# A helical minibinder against an OmpH family outer membrane protein

An arginine in the middle of a greasy helical face is the most distinctive feature of this site. It belongs to the target, an OmpH family outer membrane protein from Gammaproteobacteria, and leucines flank it on the same helix. A binder here must cover oily surface while accommodating a positive charge. Nothing was measured in the laboratory: structures and outcomes alike were computed by a model.

Target sequence: MTMRMAVAVILLGLTSLAHAEMKVGVIDLAQLLREAPQARALRESLEADLEQRKRMLAREETAFTQKQEDFDRNVQTLSPERREQMERELLAAQRELIRKRRQFEEELQARRMEGLREIDRNVSRVIRDLAEREGFDLILSEGVLYASQRMDITARVIQELQGKAR

Starting binder, 85 residues: MKEEDYKELFDELSEFAKDHPEDWKKFKDGLKKGDNSWDIMRAIKEMTDKDDDLKDFINYLLKKSKGNRMLVLFAILFFIEFQDD

A model of the two together, with the target as the first chain:
């Protein structure tokens, strides 16, 4: 083996030892949910749309309560037939109010599920693109007892989500 | 992640919050001590170590998710963030 061949083998061995690192990133899900633009959009959508429905439902509950109180005040002056009619009307109004409350809860849940799908889709795309572009081998969001700030890529993911929002 | 799994967990969280509003408030307040997901997981463990009813509820959620702790953690964080009060 010539001296030039021996030096080349040693140099190749040294370069092989220098390439044994993994690039790991960590994502804080709580921060992501507080600060991601898609999470902000969901909060605004829920607040704007559902607040109006919440107030409308509250007004209907108040109107039902008033009707109940009026019946209670006047029940002794009503004929048996009129009393029975008003009791049926109150029961029907109560059932309708219960139905509207359940419908509101179902709509809220549907909006949450839609928002969850949008957040999951956009975050997954950004994480994959970031990992490929910057050569991350592993990105974690659970099972982390401690991570240095250098490994925390949450702010970068949020910044990428802002650049690709809509 | 399966949408049906999240829906089930959200339904259970909603029922617990409605049926046990004071316990739910204590739970949410305890989670505010965590600035990040890791500190929040630690807070959940500390609260469940001290409260057997809460421990039973968290274990029930884990059972429904087939032991998927990530799914349960994210469902809790998501539900709290987008809970309508």
């Amino acid at each position: 083996m010539t001296m030039r061949m021996a030096v080349a083998v040693i140099l190749l061995g040294l370069t092989s030892l220098a390439h044994a690192e993994m690039k790991v990133g960590v994502i804080d899900l709580a921060q992501l949910l507080r600060e991601a633009p898609q999470a902000r959009a969901l909060r605004e959508s829920l607040e704007a749309d559902l607040e109006q429905r919440k107030r409308m439902l509250a007004r209907e509950e108040t109107a039902f309560t008033q009707k109940q109180e009026d019946f209670d005040r006047n029940v002794q002056t009503l004929s048996p037939e009129r009393r029975e009619q008003m009791e049926r009307e109150l029961l029907a109004a109560q059932r309708e109010l219960i139905r509207k409350r359940r419908q509101f809860e179902e709509e809220l849940q549907a909006r949450r599920m839609e928002g969850l799908r949008e957040i999951d889709r956009n975050v997954s795309r950004v994480i994959r693109d970031l990992a490929e572009r910057e050569g991350f081998d592993l990105i974690l969001s659970e099972g982390v007892l401690y991570a240095s700030q250098r490994m925390d890529i949450t702010a970068r993911v949020i910044q990428e989500l802002q650049g690709k929002a809509r | 992640m399966k949408e049906e799994d999240y829906k089930e967990l959200f339904d259970e969280l909603s029922e617990f919050a409605k049926d046990h509003p004071e316990d739910w408030k204590k739970f949410k307040d305890g989670l505010k001590k965590g600035d990040n997901s890791w500190d929040i997981m630690r807070a959940i463990k500390e609260m469940t170590d001290k409260d057997d009813d809460l421990k039973d509820f968290i274990n029930y959620l884990l059972k429904k998710s087939k032991g998927n702790r990530m799914l349960v953690l994210f469902a809790i964080l998501f539900f709290i963030e987008f809970q309508d009060d």

The arginine is the target's R112. In the starting design, the binder's helix 5 laid F78, F79 and F82 near it, with F78 also reaching the target's L33, L42 and L116. F82 continued toward A39, L42, R43 and L46, while the binder's E81 formed a salt bridge with R43. Helix 1 placed F10 against Q109, M113 and L116, and its E3 paired with R117. At the far edge, the binder's S37 and W38 met the strand and loop around D28. Each step below made one substitution in the best design so far.

## Step 1: D84N

D84 sat in the binder's C-terminal loop, where it only grazed the target's K54, F104, L108 and R112. Asparagine removed its negative charge while keeping a similar size. The substitution was computed to be neutral, so the starting design remained the best so far. N84 lay against L108 instead. The lost charge had touched its basic neighbors only lightly, which may be why little changed.

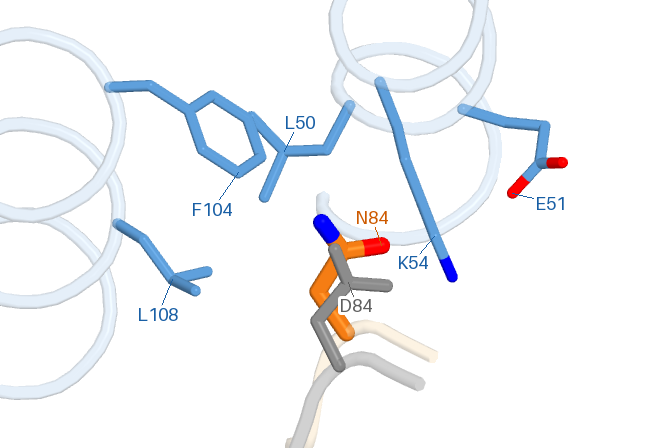
Close-up of D84N, with the old side chain in gray, the new one in orange and the target's L50, E51, K54, F104 and L108 in blue. Dashes in these pictures mark polar contacts in a single prediction; the description keeps to bonds found in a majority of the models.

## Step 2: Y60L

Y60, on helix 4 of the binder, had no lasting contact with the target. Leucine replaced its aromatic ring and hydroxyl with a smaller, wholly nonpolar side chain. Predicted binding was essentially unchanged, and the starting design was kept. L60 did not reach the target either, so the likely reason is simply that this position lies outside the interface.

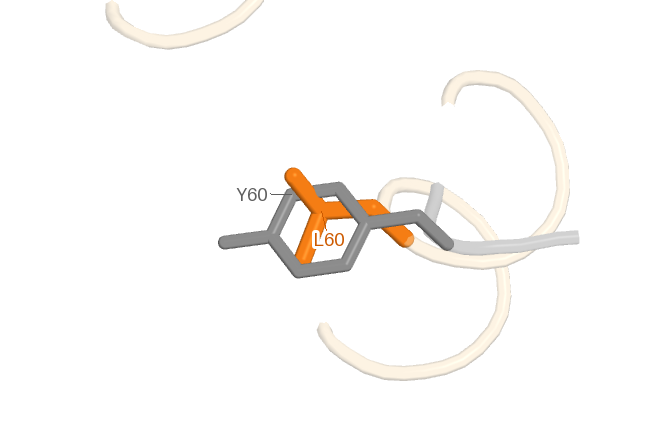
Close-up of Y60L, where no target residue is close enough to be drawn.

## Step 3: G34Q

G34 lay in a binder loop, next to D35, whose backbone hydrogen-bonded to the target's R34. The glycine itself made no steady contact. Glutamine added a long polar side chain. This design was predicted to bind more tightly than the starting design and was carried forward. Q34 did no more than brush the target's R34, and although the binder's Q83 now rested on R112, hydrogen bonds from D11 and M70 were lost. These contacts do not clearly explain the gain.

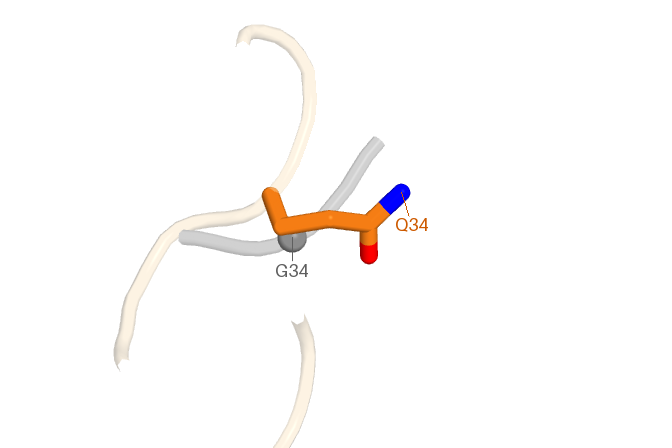
Close-up of G34Q, where no target residue is close enough to be drawn.

## Step 4: F78V

F78 projected from helix 5 into the center of the site, touching the target's L42, R112 and L116. Valine kept the nonpolar character but gave up the ring and much of the volume. The substitution was computed to be strongly unfavorable, and the G34Q design remained the best so far. V78 reached only L33. The smaller side chain probably left part of the greasy surface uncovered, and new contacts from M1, F10 and D11 did not make up for it.

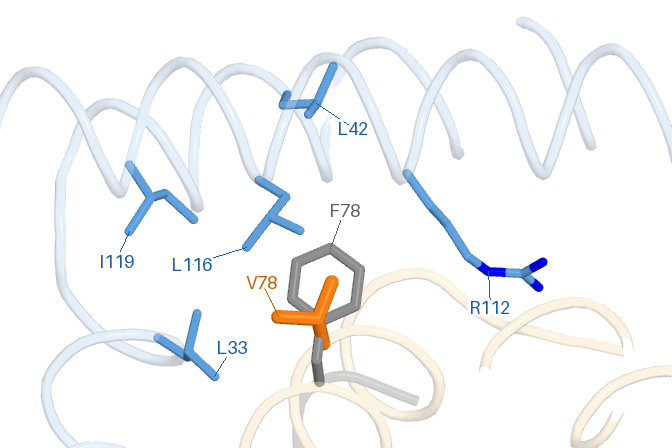
Close-up of F78V, with the target's L33, L42, R112, L116 and I119.

## Step 5: D84P

The C-terminal loop changed again, this time in the design carrying G34Q. There D84 had no steady contact with the target. Proline replaced the charged side chain with a compact, nonpolar ring. The new design was predicted to bind more tightly than the best design so far, and D84P was carried forward with G34Q. P84 rested on L108, and its backbone hydrogen-bonded to K54. Loss of charge alone is an unlikely explanation, since asparagine had been neutral here; proline's nonpolar ring may suit L108 better.

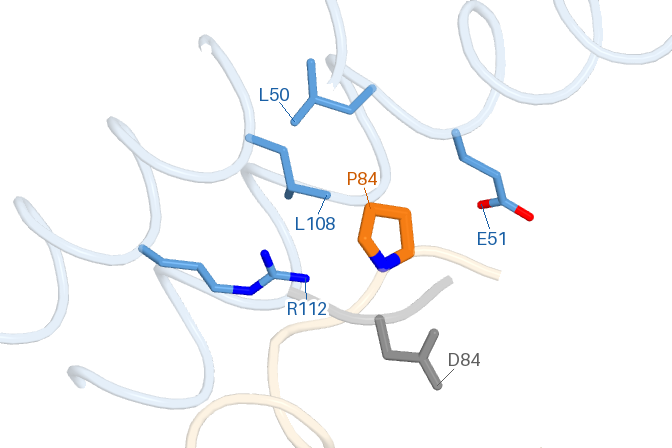
Close-up of D84P, with the old binder laid onto the new pose and the target's L50, E51, L108 and R112.

## Step 6: S37N

S37, on helix 3, was held by hydrogen bonds: its backbone and side chain both engaged the target's D28, and its side chain also reached the backbone of L29 and A30. Asparagine is still polar and uncharged, but larger. It was computed to be unfavorable, and the best design so far was kept. N37 leaned against D28 without any of the earlier hydrogen bonds. The extra bulk probably disturbed a close fit.

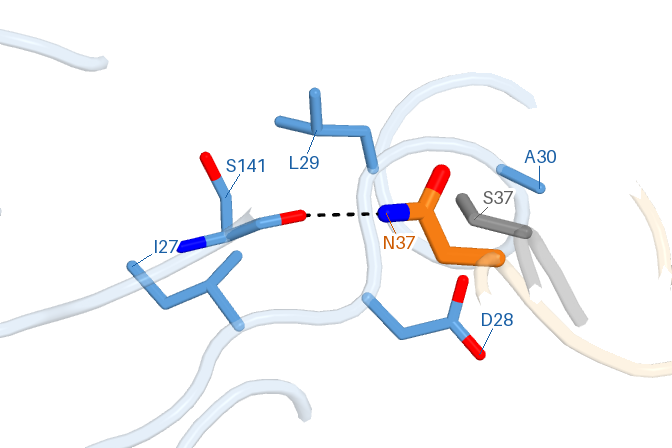
Close-up of S37N, with the target's I27, D28, L29, A30 and S141.

## Step 7: F78Y

At the center of helix 5, F78 now touched the target's L33, L42, R112, L116 and I119. Tyrosine kept the aromatic ring and added a hydroxyl. The result was predicted to bind about as tightly as the best design so far, which was retained. Y78 kept its contacts with L33, R112 and L116 and hydrogen-bonded to the backbone of the last two, but lost L42 and I119. The new polar contacts may have offset the lost greasy ones. The binder's R69 also formed a salt bridge with E142.

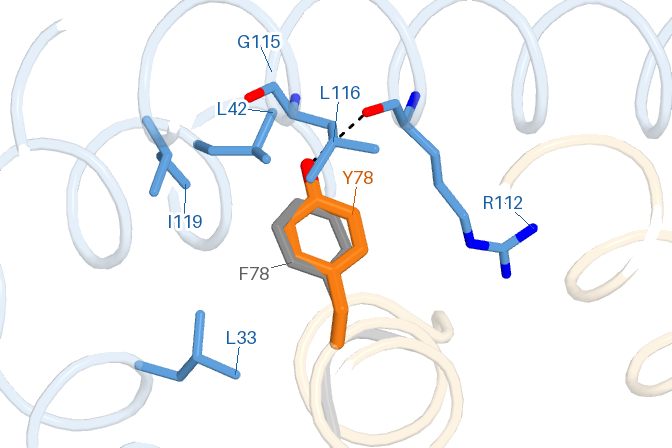
Close-up of F78Y, with the target's L33, L42, R112, G115, L116 and I119.

## Step 8: S14A

S14, on helix 1, hydrogen-bonded to the target's E105. Alanine is of similar size but cannot make that bond through its side chain. The change left predicted binding much as it was, and the best design so far stood. A14 just skimmed E105, and M70 lost its contact with L29. A single polar contact to this glutamate seems to have contributed little.

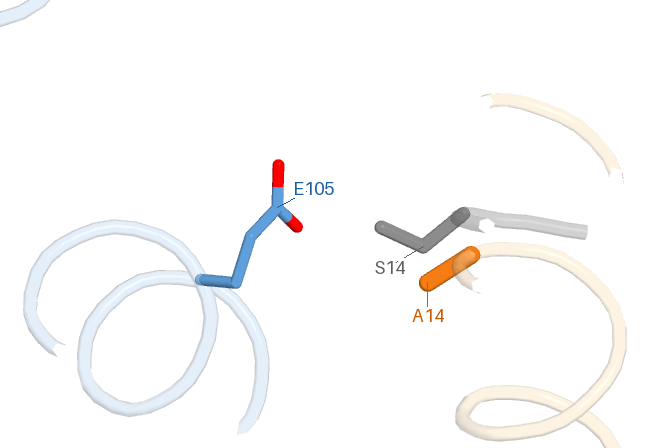
Close-up of S14A, with the target's E105.

## Step 9: Q83G

Q83 preceded P84 in the C-terminal loop and made only light contact with the target's R112. Glycine removed the side chain altogether. This substitution was computed to be favorable, and it joined G34Q and D84P in the best design so far. G83 touched R112 as lightly as before, while M70 and L77 lost contacts with L29, S141 and A30. Nothing in those contacts accounts for the improvement.

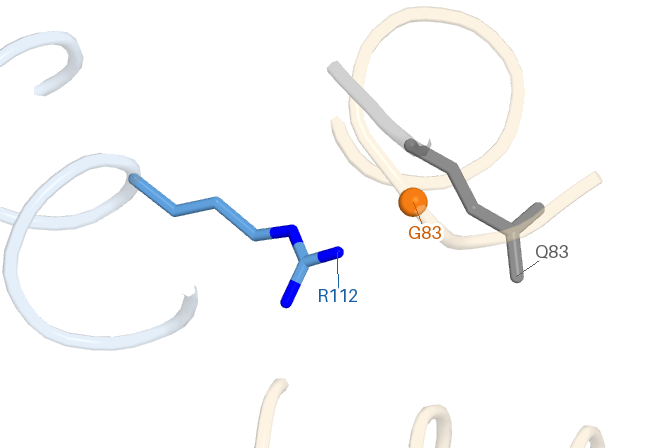
Close-up of Q83G, with the target's R112.

## Step 10: F10M

F10, on helix 1, rested on the target's M113 and L116, and its backbone hydrogen-bonded to Q109. Methionine exchanged the aromatic ring for a flexible, nonpolar chain. The outcome was neutral by prediction, so F10 was kept. M10 preserved all those contacts and added R112. Nonpolar character probably matters more here than an aromatic ring.

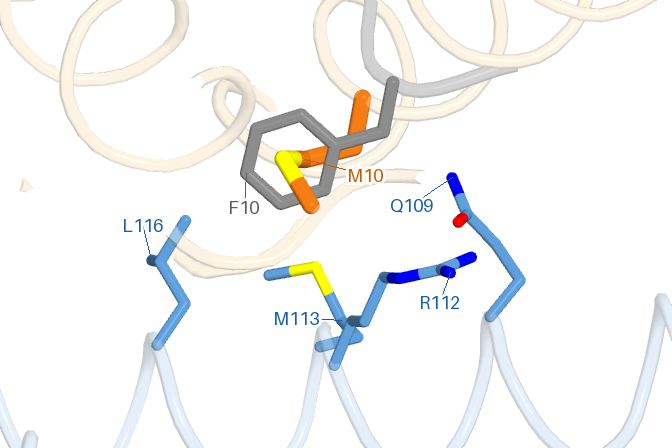
Close-up of F10M, with the target's Q109, R112, M113 and L116.

## Step 11: M70A

M70, near the start of the binder's contacts on helix 5, lay against the target's E142. Alanine cut the side chain short. No real change in binding was predicted, and the best design so far was unchanged. A70 had only slight contact with E142. A nonpolar side chain beside a charged glutamate probably had little to lose.

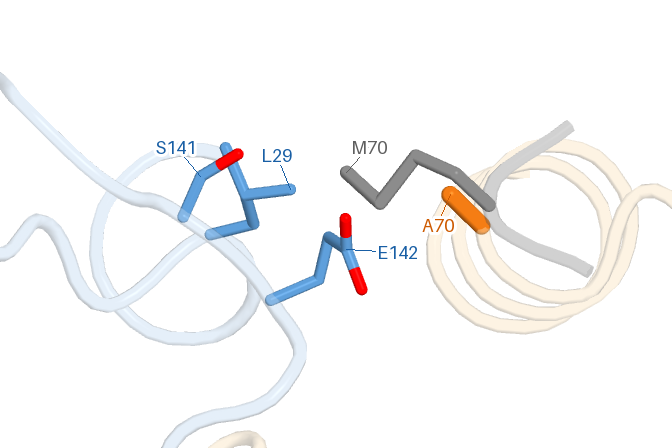
Close-up of M70A, with the target's L29, S141 and E142.

## Step 12: W38Y

W38, on helix 3, covered the target's V26, I27, D28 and V144, and its side chain hydrogen-bonded to the backbone of V144. Tyrosine is also aromatic, but smaller. Again the design was predicted to bind about as tightly, and W38 stayed. Y38 exchanged all of those contacts for one with L145. So large a loss without a predicted penalty is not explained by the contacts.

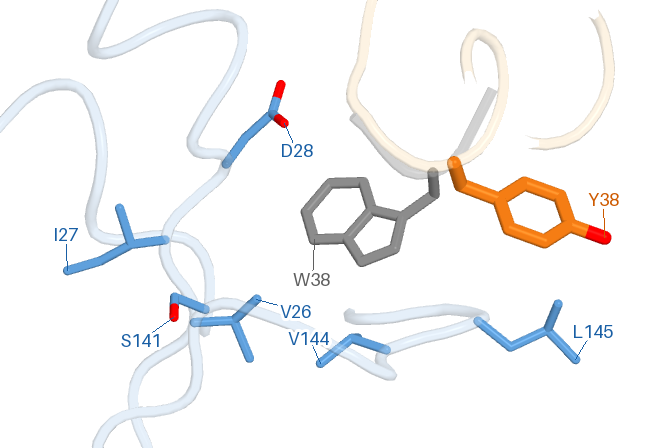
Close-up of W38Y, with the target's V26, I27, D28, S141, V144 and L145.

## Step 13: F78W

F78 again lay among the target's L33, L42, R112 and L116. Tryptophan kept the aromatic, largely nonpolar character but enlarged it. The change was predicted to make binding much weaker, and the best design so far was retained. W78 met G115 and I119 but no longer R112, while F10 and F74 also lost contacts. The larger ring system was probably too big for the space phenylalanine had filled.

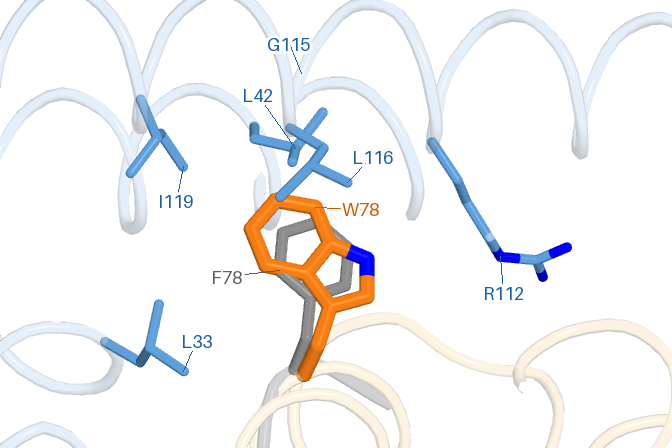
Close-up of F78W, with the target's L33, L42, R112, G115, L116 and I119.

## Step 14: S37A

In the best design so far, S37 hydrogen-bonded to the target's D28 through both backbone and side chain. Alanine kept the small size and gave up the hydroxyl. The substitution was computed to make little difference, so serine remained. The backbone hydrogen bond to D28 survived, whereas the side-chain bond was lost. Together with S37N, this suggests that small size matters more here than the hydroxyl.

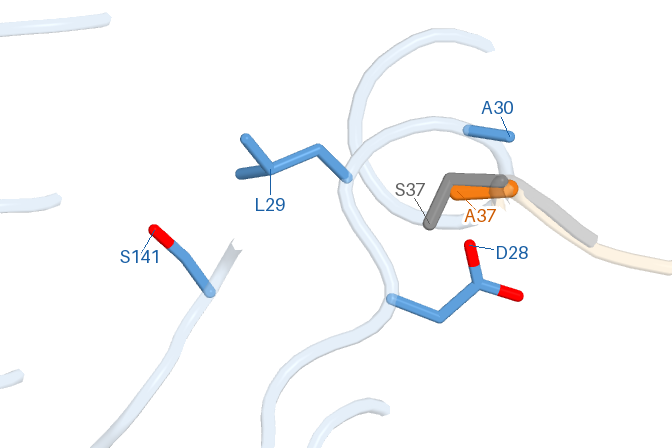
Close-up of S37A, with the target's D28, L29, A30 and S141.

## Step 15: F82Y

F82, toward the end of helix 5, lay among the target's L33, A39, L42, R43, L46 and I119, and its backbone hydrogen-bonded to R112. Tyrosine added a hydroxyl to the same ring. It was predicted to bind more weakly, and F82 was kept. Y82 gained hydrogen bonds to R43 and to the backbone of L33 and A39, yet E3, F79 and E81 each lost a contact. Placing a polar group among mostly nonpolar neighbors may have cost more than the new bonds returned.

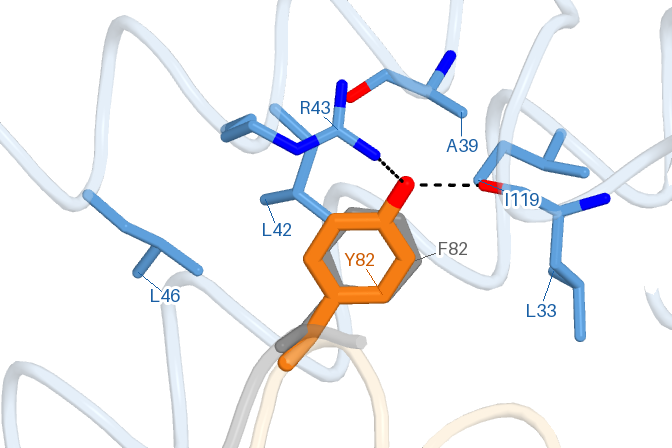
Close-up of F82Y, with the target's L33, A39, L42, R43, L46 and I119.

## Step 16: F78Y

This substitution returned in a design that now also carried Q83G. F78 touched the target's L33, L42, R112 and L116. This time tyrosine was computed to be unfavorable, and phenylalanine stayed. Y78 again hydrogen-bonded to the backbone of R112 and L116 and again lost L42, but the salt bridge between the binder's R69 and E142 did not appear. That absence may have contributed to the difference, though the contacts cannot settle it.

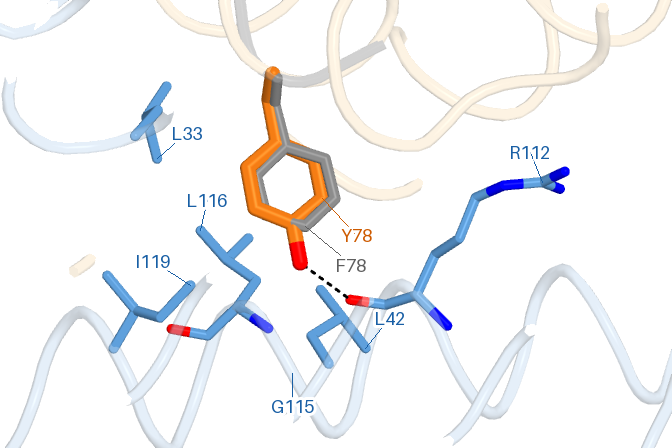
Close-up of F78Y in the later design, with the target's L33, L42, R112, G115, L116 and I119.

## Step 17: M1Q

M1, at the binder's N-terminus, rested on the target's R117 and D120. Glutamine is polar and of roughly similar length. The design was predicted to bind about equally well, and M1 was retained. Q1 had no lasting contact with the target. The methionine's contacts with two charged residues were probably worth little.

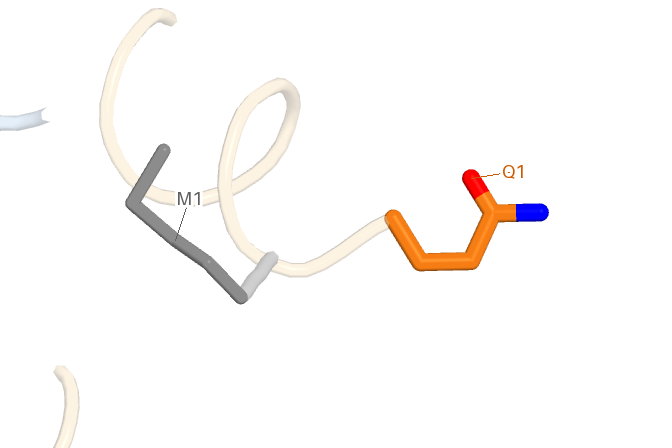
Close-up of M1Q, with the old binder laid onto the new pose and no target residue close enough to be drawn.

## The final design

The best design overall carried G34Q, D84P and Q83G, and was predicted to bind far more tightly than the starting design. Whether it binds in reality is unknown.

Final binder: MKEEDYKELFDELSEFAKDHPEDWKKFKDGLKKQDNSWDIMRAIKEMTDKDDDLKDFINYLLKKSKGNRMLVLFAILFFIEFGPD

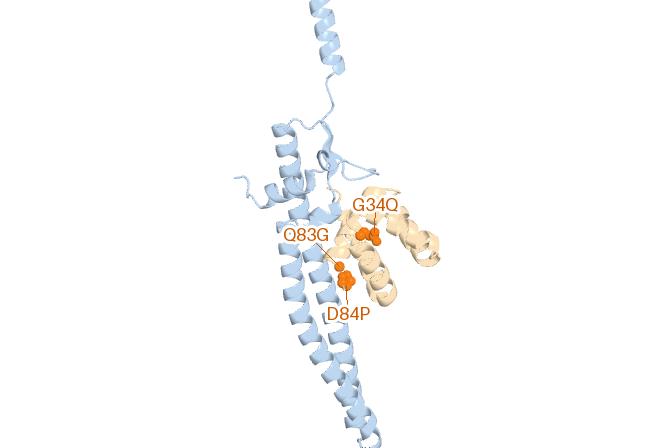
The whole final complex, with the target in pale blue, the binder in pale orange and the side chains that differ from the start as orange spheres.

## What this target wants from a binder

The predictions favored a greasy, well-fitted center on helix 5. Position 78 was the most sensitive one tested: phenylalanine suited the surface formed by the target's L33, L42, R112 and L116, while valine and tryptophan were both strongly unfavorable. Tyrosine was neutral in one design and unfavorable in another, so it is a risk rather than a clear failure. Position 82 also favored phenylalanine over tyrosine, even though tyrosine gained hydrogen bonds.

Position 37, beside the target's D28, called for a small side chain: serine and alanine were about equal, and asparagine was worse. Position 10 accepted either phenylalanine or methionine, both nonpolar. Positions 1, 14, 38 and 70 tolerated the single changes tried, despite lost or weakened contacts. The salt bridges from E3 to R117 and from E81 to R43 suit the target's positive charges, but neither glutamate was varied, so their importance remains untested.

The gains came from loops: glutamine at 34, proline at 84, then glycine at 83. Each helped in the design where it was tried, but their contacts explain little, and the later two were not tested without the earlier ones. What the predictions advise against is resizing F78, adding a hydroxyl at F82 or adding bulk at S37, and judging a substitution by its count of new hydrogen bonds alone.